Engineer: A lysine near the target's C-terminus borders a patch of methionines and leucines. The target is a ketopantoate reductase C-terminal domain-containing protein from Burkholderiaceae.

Target sequence: MWEKFLVNCTYNAVSAMGQISYGEMVKNPQTLNLLNDLRDECLLVAHALAIPLSQERAAELNQQIAQGMAQQKSSMAQDLMKGRQTEIDYLNGYLVREAQRLGLSLPKNEVVCALIKMLEHKNNAS

Starting minibinder: NIRVEFTEEDRKMILEQFRIRYPELSEEEIEELADRLMSYMTKRVFKTKEEMQRAMFKKLMSLGGI

Here is the predicted structure of the unmutated complex.
Amino acid sequence: MWEKFLVNCTYNAVSAMGQISYGEMVKNPQTLNLLNDLRDECLLVAHALAIPLSQERAAELNQQIAQGMAQQKSSMAQDLMKGRQTEIDYLNGYLVREAQRLGLSLPKNEVVCALIKMLEHKNNAS
Amino acid sequence: NIRVEFTEEDRKMILEQFRIRYPELSEEEIEELADRLMSYMTKRVFKTKEEMQRAMFKKLMSLGGI
């Protein structure tokens, strides 16, 4: 379902990059702006695919996660600390590939994919 | 202890991020921003992977790379 997918593409990746909880994420203007940018890019793809997910509903989902899971870090954040491959290719990577097919530009999702892949590599170095 | 090194591929990714954020800057100015990030990270030794990731993310945001 695209609602869960949207949450995973926004909160999951930002939590992983910063090693920050969901509550910390929304209290910091820079990470909040990044979260909002990723959400808006996700909605571009969803709307191009005729997925019925409004901006109001997406913002509500983000707010529900911030309130309900404020102390939580994402599973992707945990994967990075354990030196595991993350799900980035199946989340934000999927959005980027769909955007390419649709002629859309998702610059924040592209950089998020690149950063997570770089972190995966560096966390596996010995 | 963790010491950070950047590959050529890492450098290319970092440069591209700054170009996206600052399309009006010259290539020399973009390289300066990337060098600020990479120098900051390579000057430090980190106790944990978490400390390294937090530091890199915070610095990248302060320079506008994300």

Analyst: That lysine is K122. All structures and binding outcomes here are predictions from modelled interfaces, not measurements. Mutations are always in the binder, and each variant is compared with the parent, the best design so far.

Engineer: Take I20A/R54K. I20 grazes target P107, while R54 hydrogen-bonds to the backbone of target Q19, near the like-charged K73.

Analyst: It is a large predicted loss, with no reliable pose. Either mutation could be responsible.

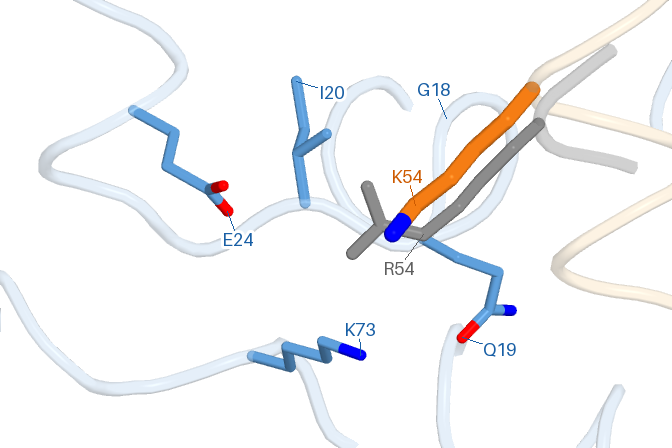
R54K laid onto the parent's pose near Q19 and K73, with the old side chain gray, the new orange and target residues blue. Only one of the repeated predictions is pictured each time, with dashes for its possible hydrogen bonds; only those that persist from model to model count as bonds in the text.

Engineer: What about E5T/Q53N/R54K? E5 makes a backbone hydrogen bond with target K122. Q53 hydrogen-bonds to target A16 and N123 and touches Q19, M81 and L119.

Analyst: Another large predicted loss. The binder finds no settled placement, and the shared R54K is not enough to assign blame.

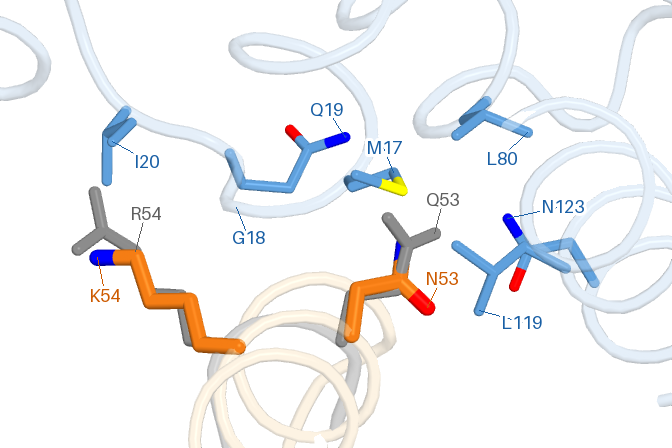
Q53N/R54K near target Q19, L119 and N123.

Engineer: And V45E/Q53N? V45 sits in a loop without steady target contact.

Analyst: This brings a large predicted gain and becomes the parent. N53 keeps target L119 and N123, while binder M56 and F57 now reach target L115. The shorter amide may let the third helix seat better, but E45 could matter despite making no lasting contact.

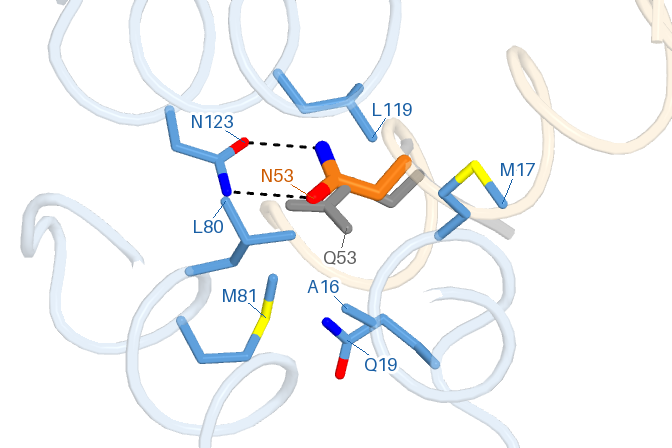
Q53N beside target M81, L119 and N123.

Engineer: Next is Q17N/Y22Q/L37F. Q17, in the first helix, rests on target V111 and A114. The others have no regular partner.

Analyst: A plain predicted gain, so all three carry forward. N17 hydrogen-bonds to the backbone of target V111, binder I20 and R21 pack against that valine, and L60 meets target L115. Closer packing may explain it, though no mutation is isolated.

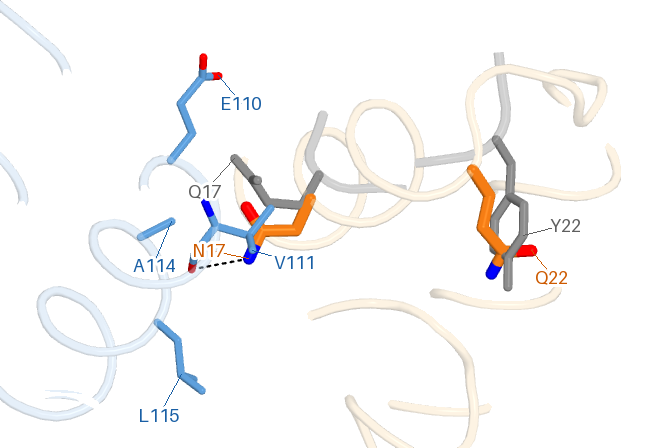
Q17N/Y22Q with target V111, A114 and L115.

Engineer: How does D10I/E50G/R54H fare? D10 touches target M118 and forms a salt bridge with K122. E50 bridges to target K73, and R54 still holds Q19.

Analyst: The predicted loss is large, and the pose becomes uncertain. Removing both salt bridges is a plausible cause, and glycine may also loosen the helix.

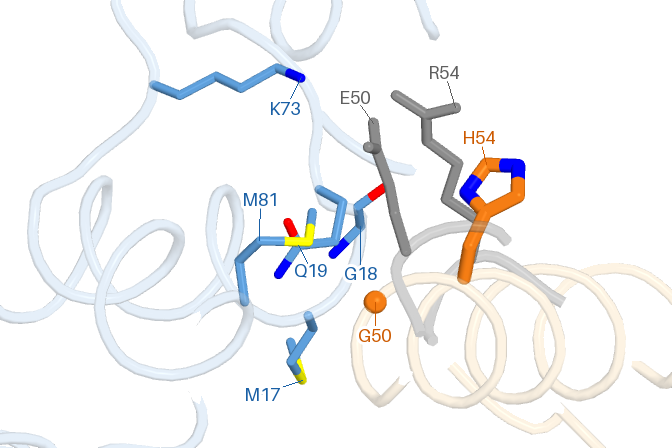
R54H/E50G near target Q19, K73 and M81.

Engineer: Consider K49P/F57E. K49 touches target M81 and hydrogen-bonds to the N123 backbone. F57 covers target M17, G18, T31 and L34.

Analyst: That gives a large predicted loss and no dependable complex. Glutamate probably suits this largely nonpolar patch poorly, and proline cannot replace the lysine's hydrogen bond.

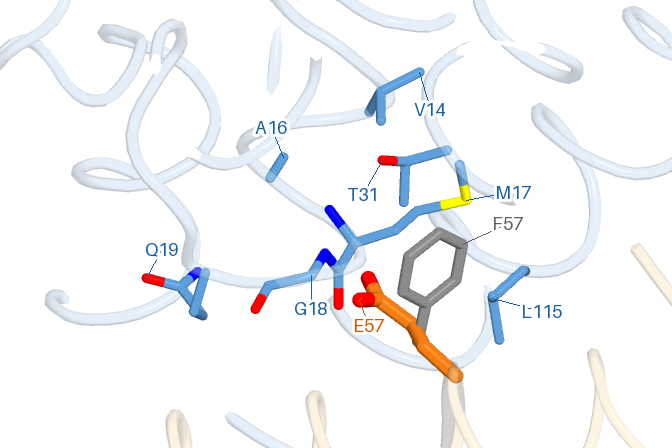
F57E laid onto the parent's pose near target M17, G18 and T31.

Engineer: Then M13Q/R54K? M13 lies against target A114 and M118, and R54 against Q19.

Analyst: This pair is a plain predicted gain and makes the new parent. Q13 and K54 keep that packing, and binder M52 reaches target K122, although the backbone hydrogen bonds from binder positions 17 and 54 disappear. The contacts don't clearly explain the gain, but R54K is evidently acceptable in this setting.

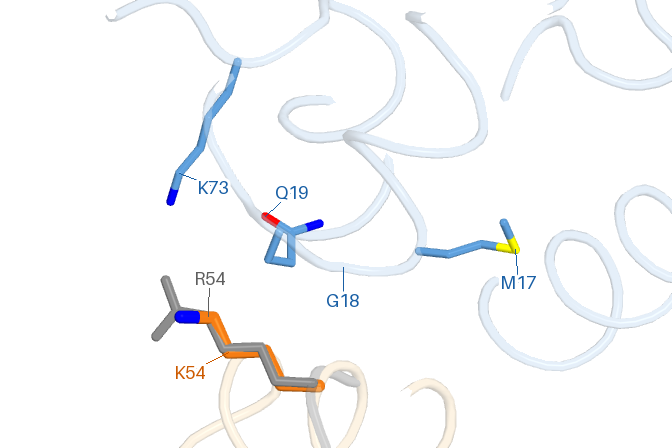
R54K beside target G18, Q19 and K73.

Engineer: What of R21T/K49I? R21 touches target V111 and the like-charged K108. K49 lies on target M81 and bonds to N123.

Analyst: Predicted binding holds about level, and the parent stays. T21 keeps V111, while I49 packs on M81 and N123 without the hydrogen bond, which suggests that bond is dispensable.

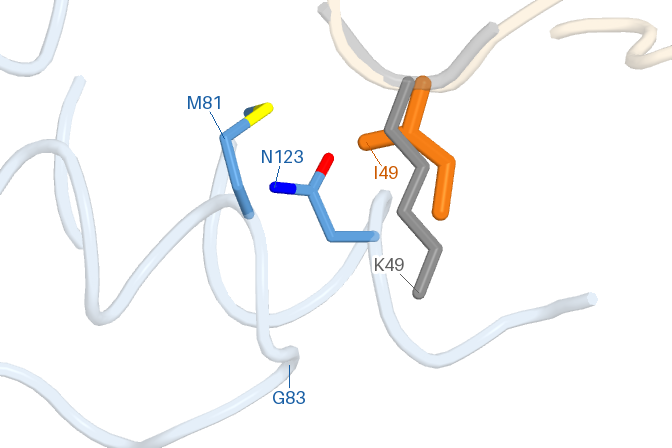
K49I beside target M81, G83 and N123.

Engineer: Try D10E/I66Y. D10 pairs with target K122, and the terminal I66 nestles among target M17, V111, V112 and L115.

Analyst: A large predicted loss follows. E10 preserves the salt bridge and M118 contact, but Y66 moves out to target Q30 and L34. Vacating the hydrophobic pocket looks like the more probable cause.

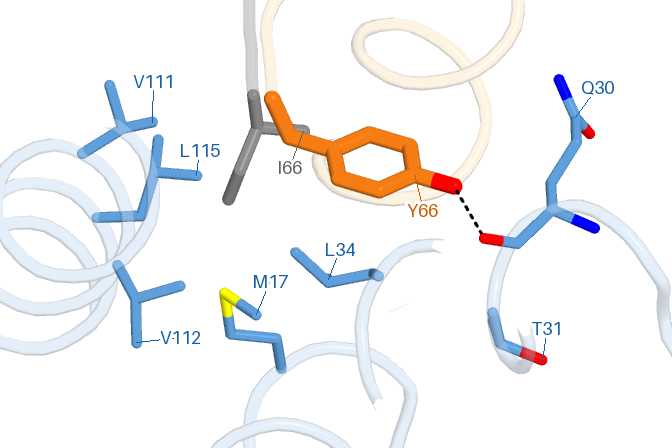
I66Y with target Q30, L34, V111 and L115.

Engineer: And E50F/I66S? E50 touches target Q19 and M81 and pairs with K73, while I66 fills that pocket.

Analyst: Here the predicted loss is large, with no trustworthy pose. Phenylalanine cannot form a salt bridge and serine offers little nonpolar surface, so both may hurt.

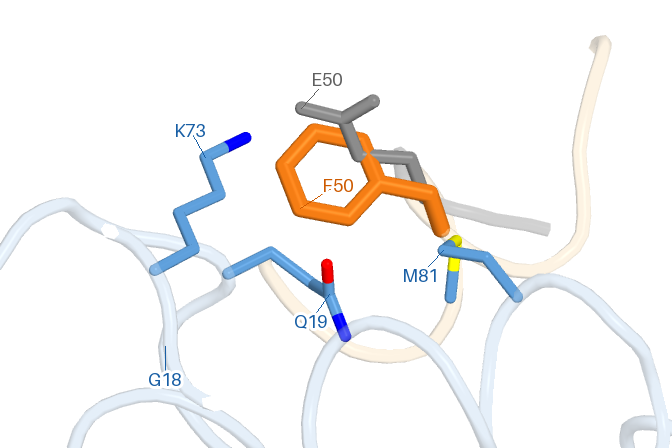
E50F laid onto the parent's pose near target Q19, K73 and M81.

Engineer: How about Q13E/R21F? Q13 contacts target A114 and M118, and R21 contacts K108 and V111.

Analyst: It comes out as a plain predicted loss. E13 only brushes its partners, F21 adds target L34, and binder M56 and F57 lose target L115. Charge beside a nonpolar patch, or the bulky ring, may shift the binder.

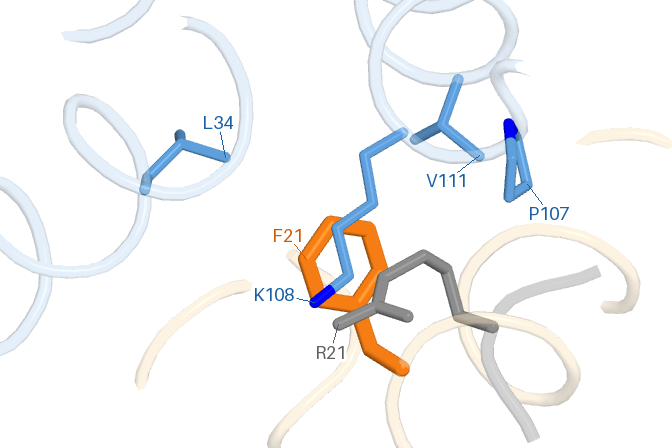
R21F among target L34, K108 and V111.

Engineer: Now K54A/F57L. K54 leans on target Q19, and F57 spans target M17, G18, T31, L34 and L115.

Analyst: The result is a large predicted loss without a clear docking position. Leucine may be too small to cover that patch, though alanine also gives up reach.

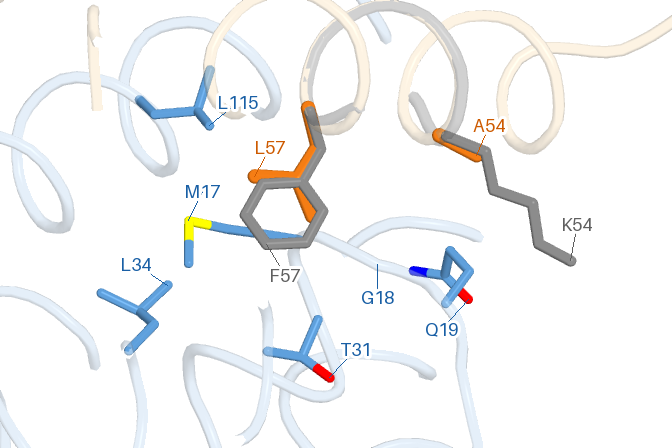
F57L/K54A laid onto the parent's pose near target M17, Q19 and L34.

Engineer: What does R21T/Q22N do? R21 sits by target K108 and V111, and Q22 has no stable contact.

Analyst: There is essentially no predicted change. T21 again keeps only V111, so relieving the charge clash seems to buy little.

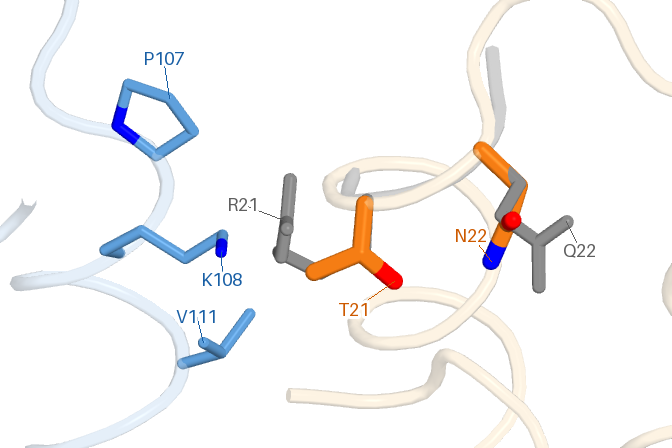
R21T/Q22N near target P107, K108 and V111.

Engineer: Take E50K/I66F, at the salt bridge to target K73 and the pocket by target V112.

Analyst: It produces a large predicted loss and no convincing pose. K50 would face another positive charge, and F66 may not fit where isoleucine does.

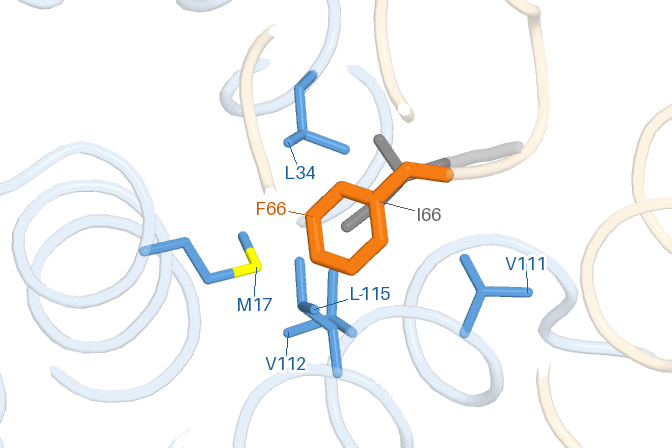
I66F laid onto the parent's pose near target M17, V112 and L115.

Engineer: And K54H/F57Y? K54 touches target Q19, and F57 the patch from M17 to L115.

Analyst: A large predicted loss, despite new hydrogen bonds from H54 to the target G18 backbone and from Y57 to target T31. Y57 leaves L34 and L115, and binder I66 loses target V111. The polar bonds apparently don't repay the lost packing.

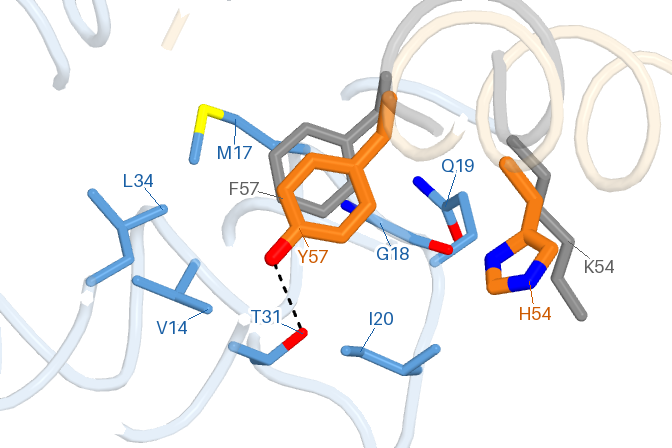
F57Y/K54H with target M17, G18, T31 and L34.

Engineer: Next, Q22N/K58N/L60F. Only L60 has a steady partner, target L115.

Analyst: The prediction is about even with the parent. F60 just skims L115, while binder M56 picks up target M118 and K54 bonds to the Q19 backbone, perhaps compensating.

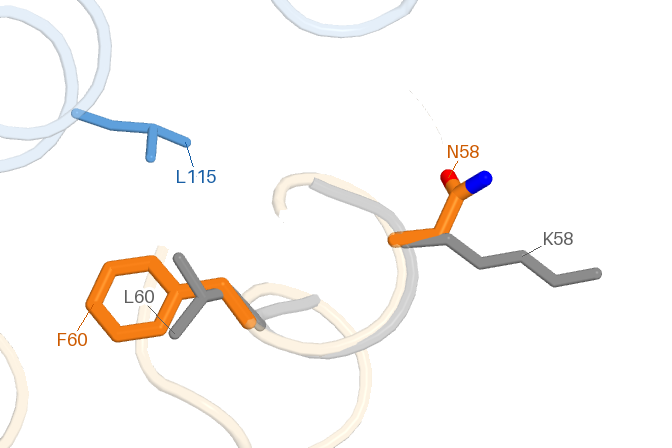
L60F/K58N near target L115.

Engineer: What happens with K49E/I66V? K49 contacts target M81 and N123, and I66 occupies its pocket.

Analyst: A large predicted loss, with the placement unresolved. Valine may underfill the pocket, but the charge reversal at 49 could equally be responsible.

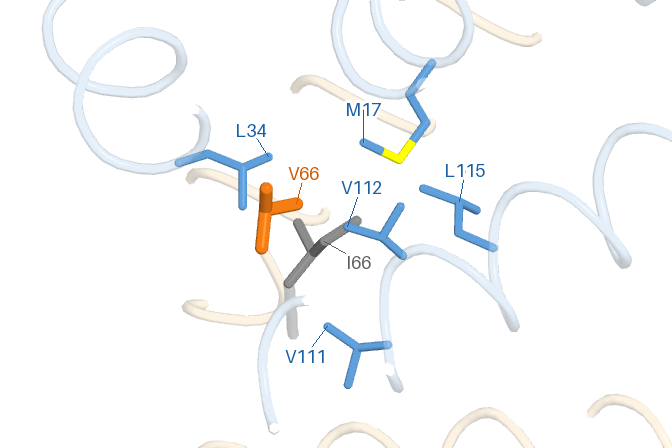
I66V laid onto the parent's pose near target M17, V111 and L115.

Engineer: Consider E5M/R21M/G65N. E5 has its backbone bond with target K122, R21 touches K108 and V111, and G65 grazes V111.

Analyst: Neither a predicted gain nor a loss. M5 keeps the bond, M21 keeps V111, and N65 has no steady partner. Binder I66 loses target M17, V111 and V112, so full pocket occupancy isn't always required. New packing of binder K54 on target G18 and M56 on M118 may offset that.

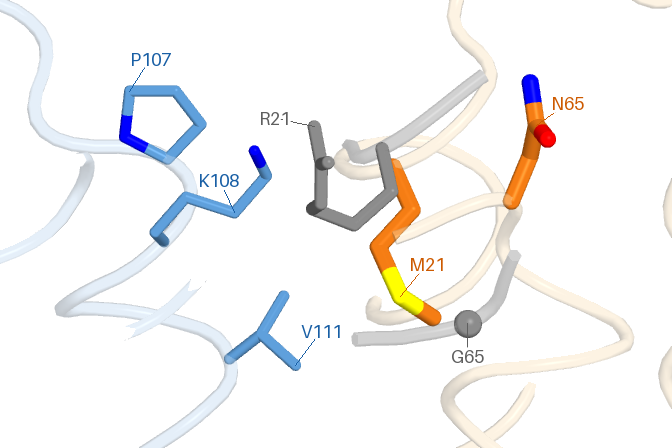
R21M/G65N near target P107, K108 and V111.

Engineer: And F6A/F57L? F6 lies against target K122, and F57 over M17 and its neighbors.

Analyst: This is a large predicted loss with no credible pose. Both mutations remove an aromatic ring, probably costing packing, and their effects can't be separated.

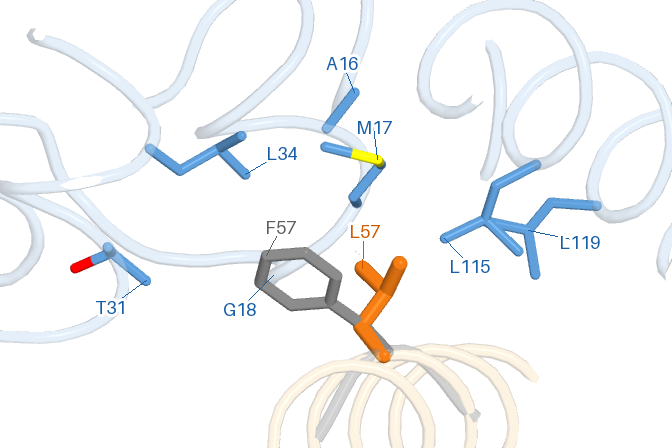
F57L laid onto the parent's pose near target M17, L34 and L115.

Engineer: Which design comes out best?

Analyst: The one carrying M13Q/Q17N/Y22Q/L37F/V45E/Q53N/R54K, a large predicted gain over the start, with a confidently modelled interface.

Final sequence: NIRVEFTEEDRKQILENFRIRQPELSEEEIEELADRFMSYMTKREFKTKEEMNKAMFKKLMSLGGI

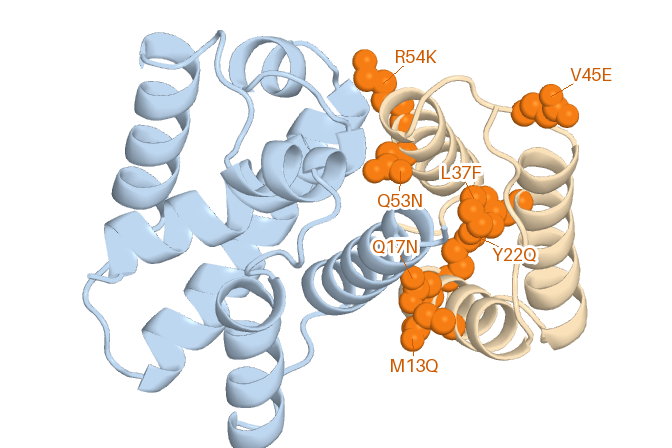
The final complex, with the target pale blue, the binder pale orange and mutated side chains as orange spheres.

Engineer: So what does this target want from a binder?

Analyst: The predictions favor nonpolar cover over target M17, L34, V111 and L115, chiefly from binder F57 and I66, supported by M56. Around that, they favor acids at binder 10 and 50 facing target K122 and K73, and neutral amides at 13, 17 and 53 against target M118, V111 and N123. Binder 21 accepts threonine or methionine, and 49 accepts isoleucine.

They disfavor charge at binder 13, losing either salt bridge, and trading packing for hydrogen bonds. Every variant replacing F57 or I66 is a large predicted loss, though each carries another mutation, so these preferences remain inferences.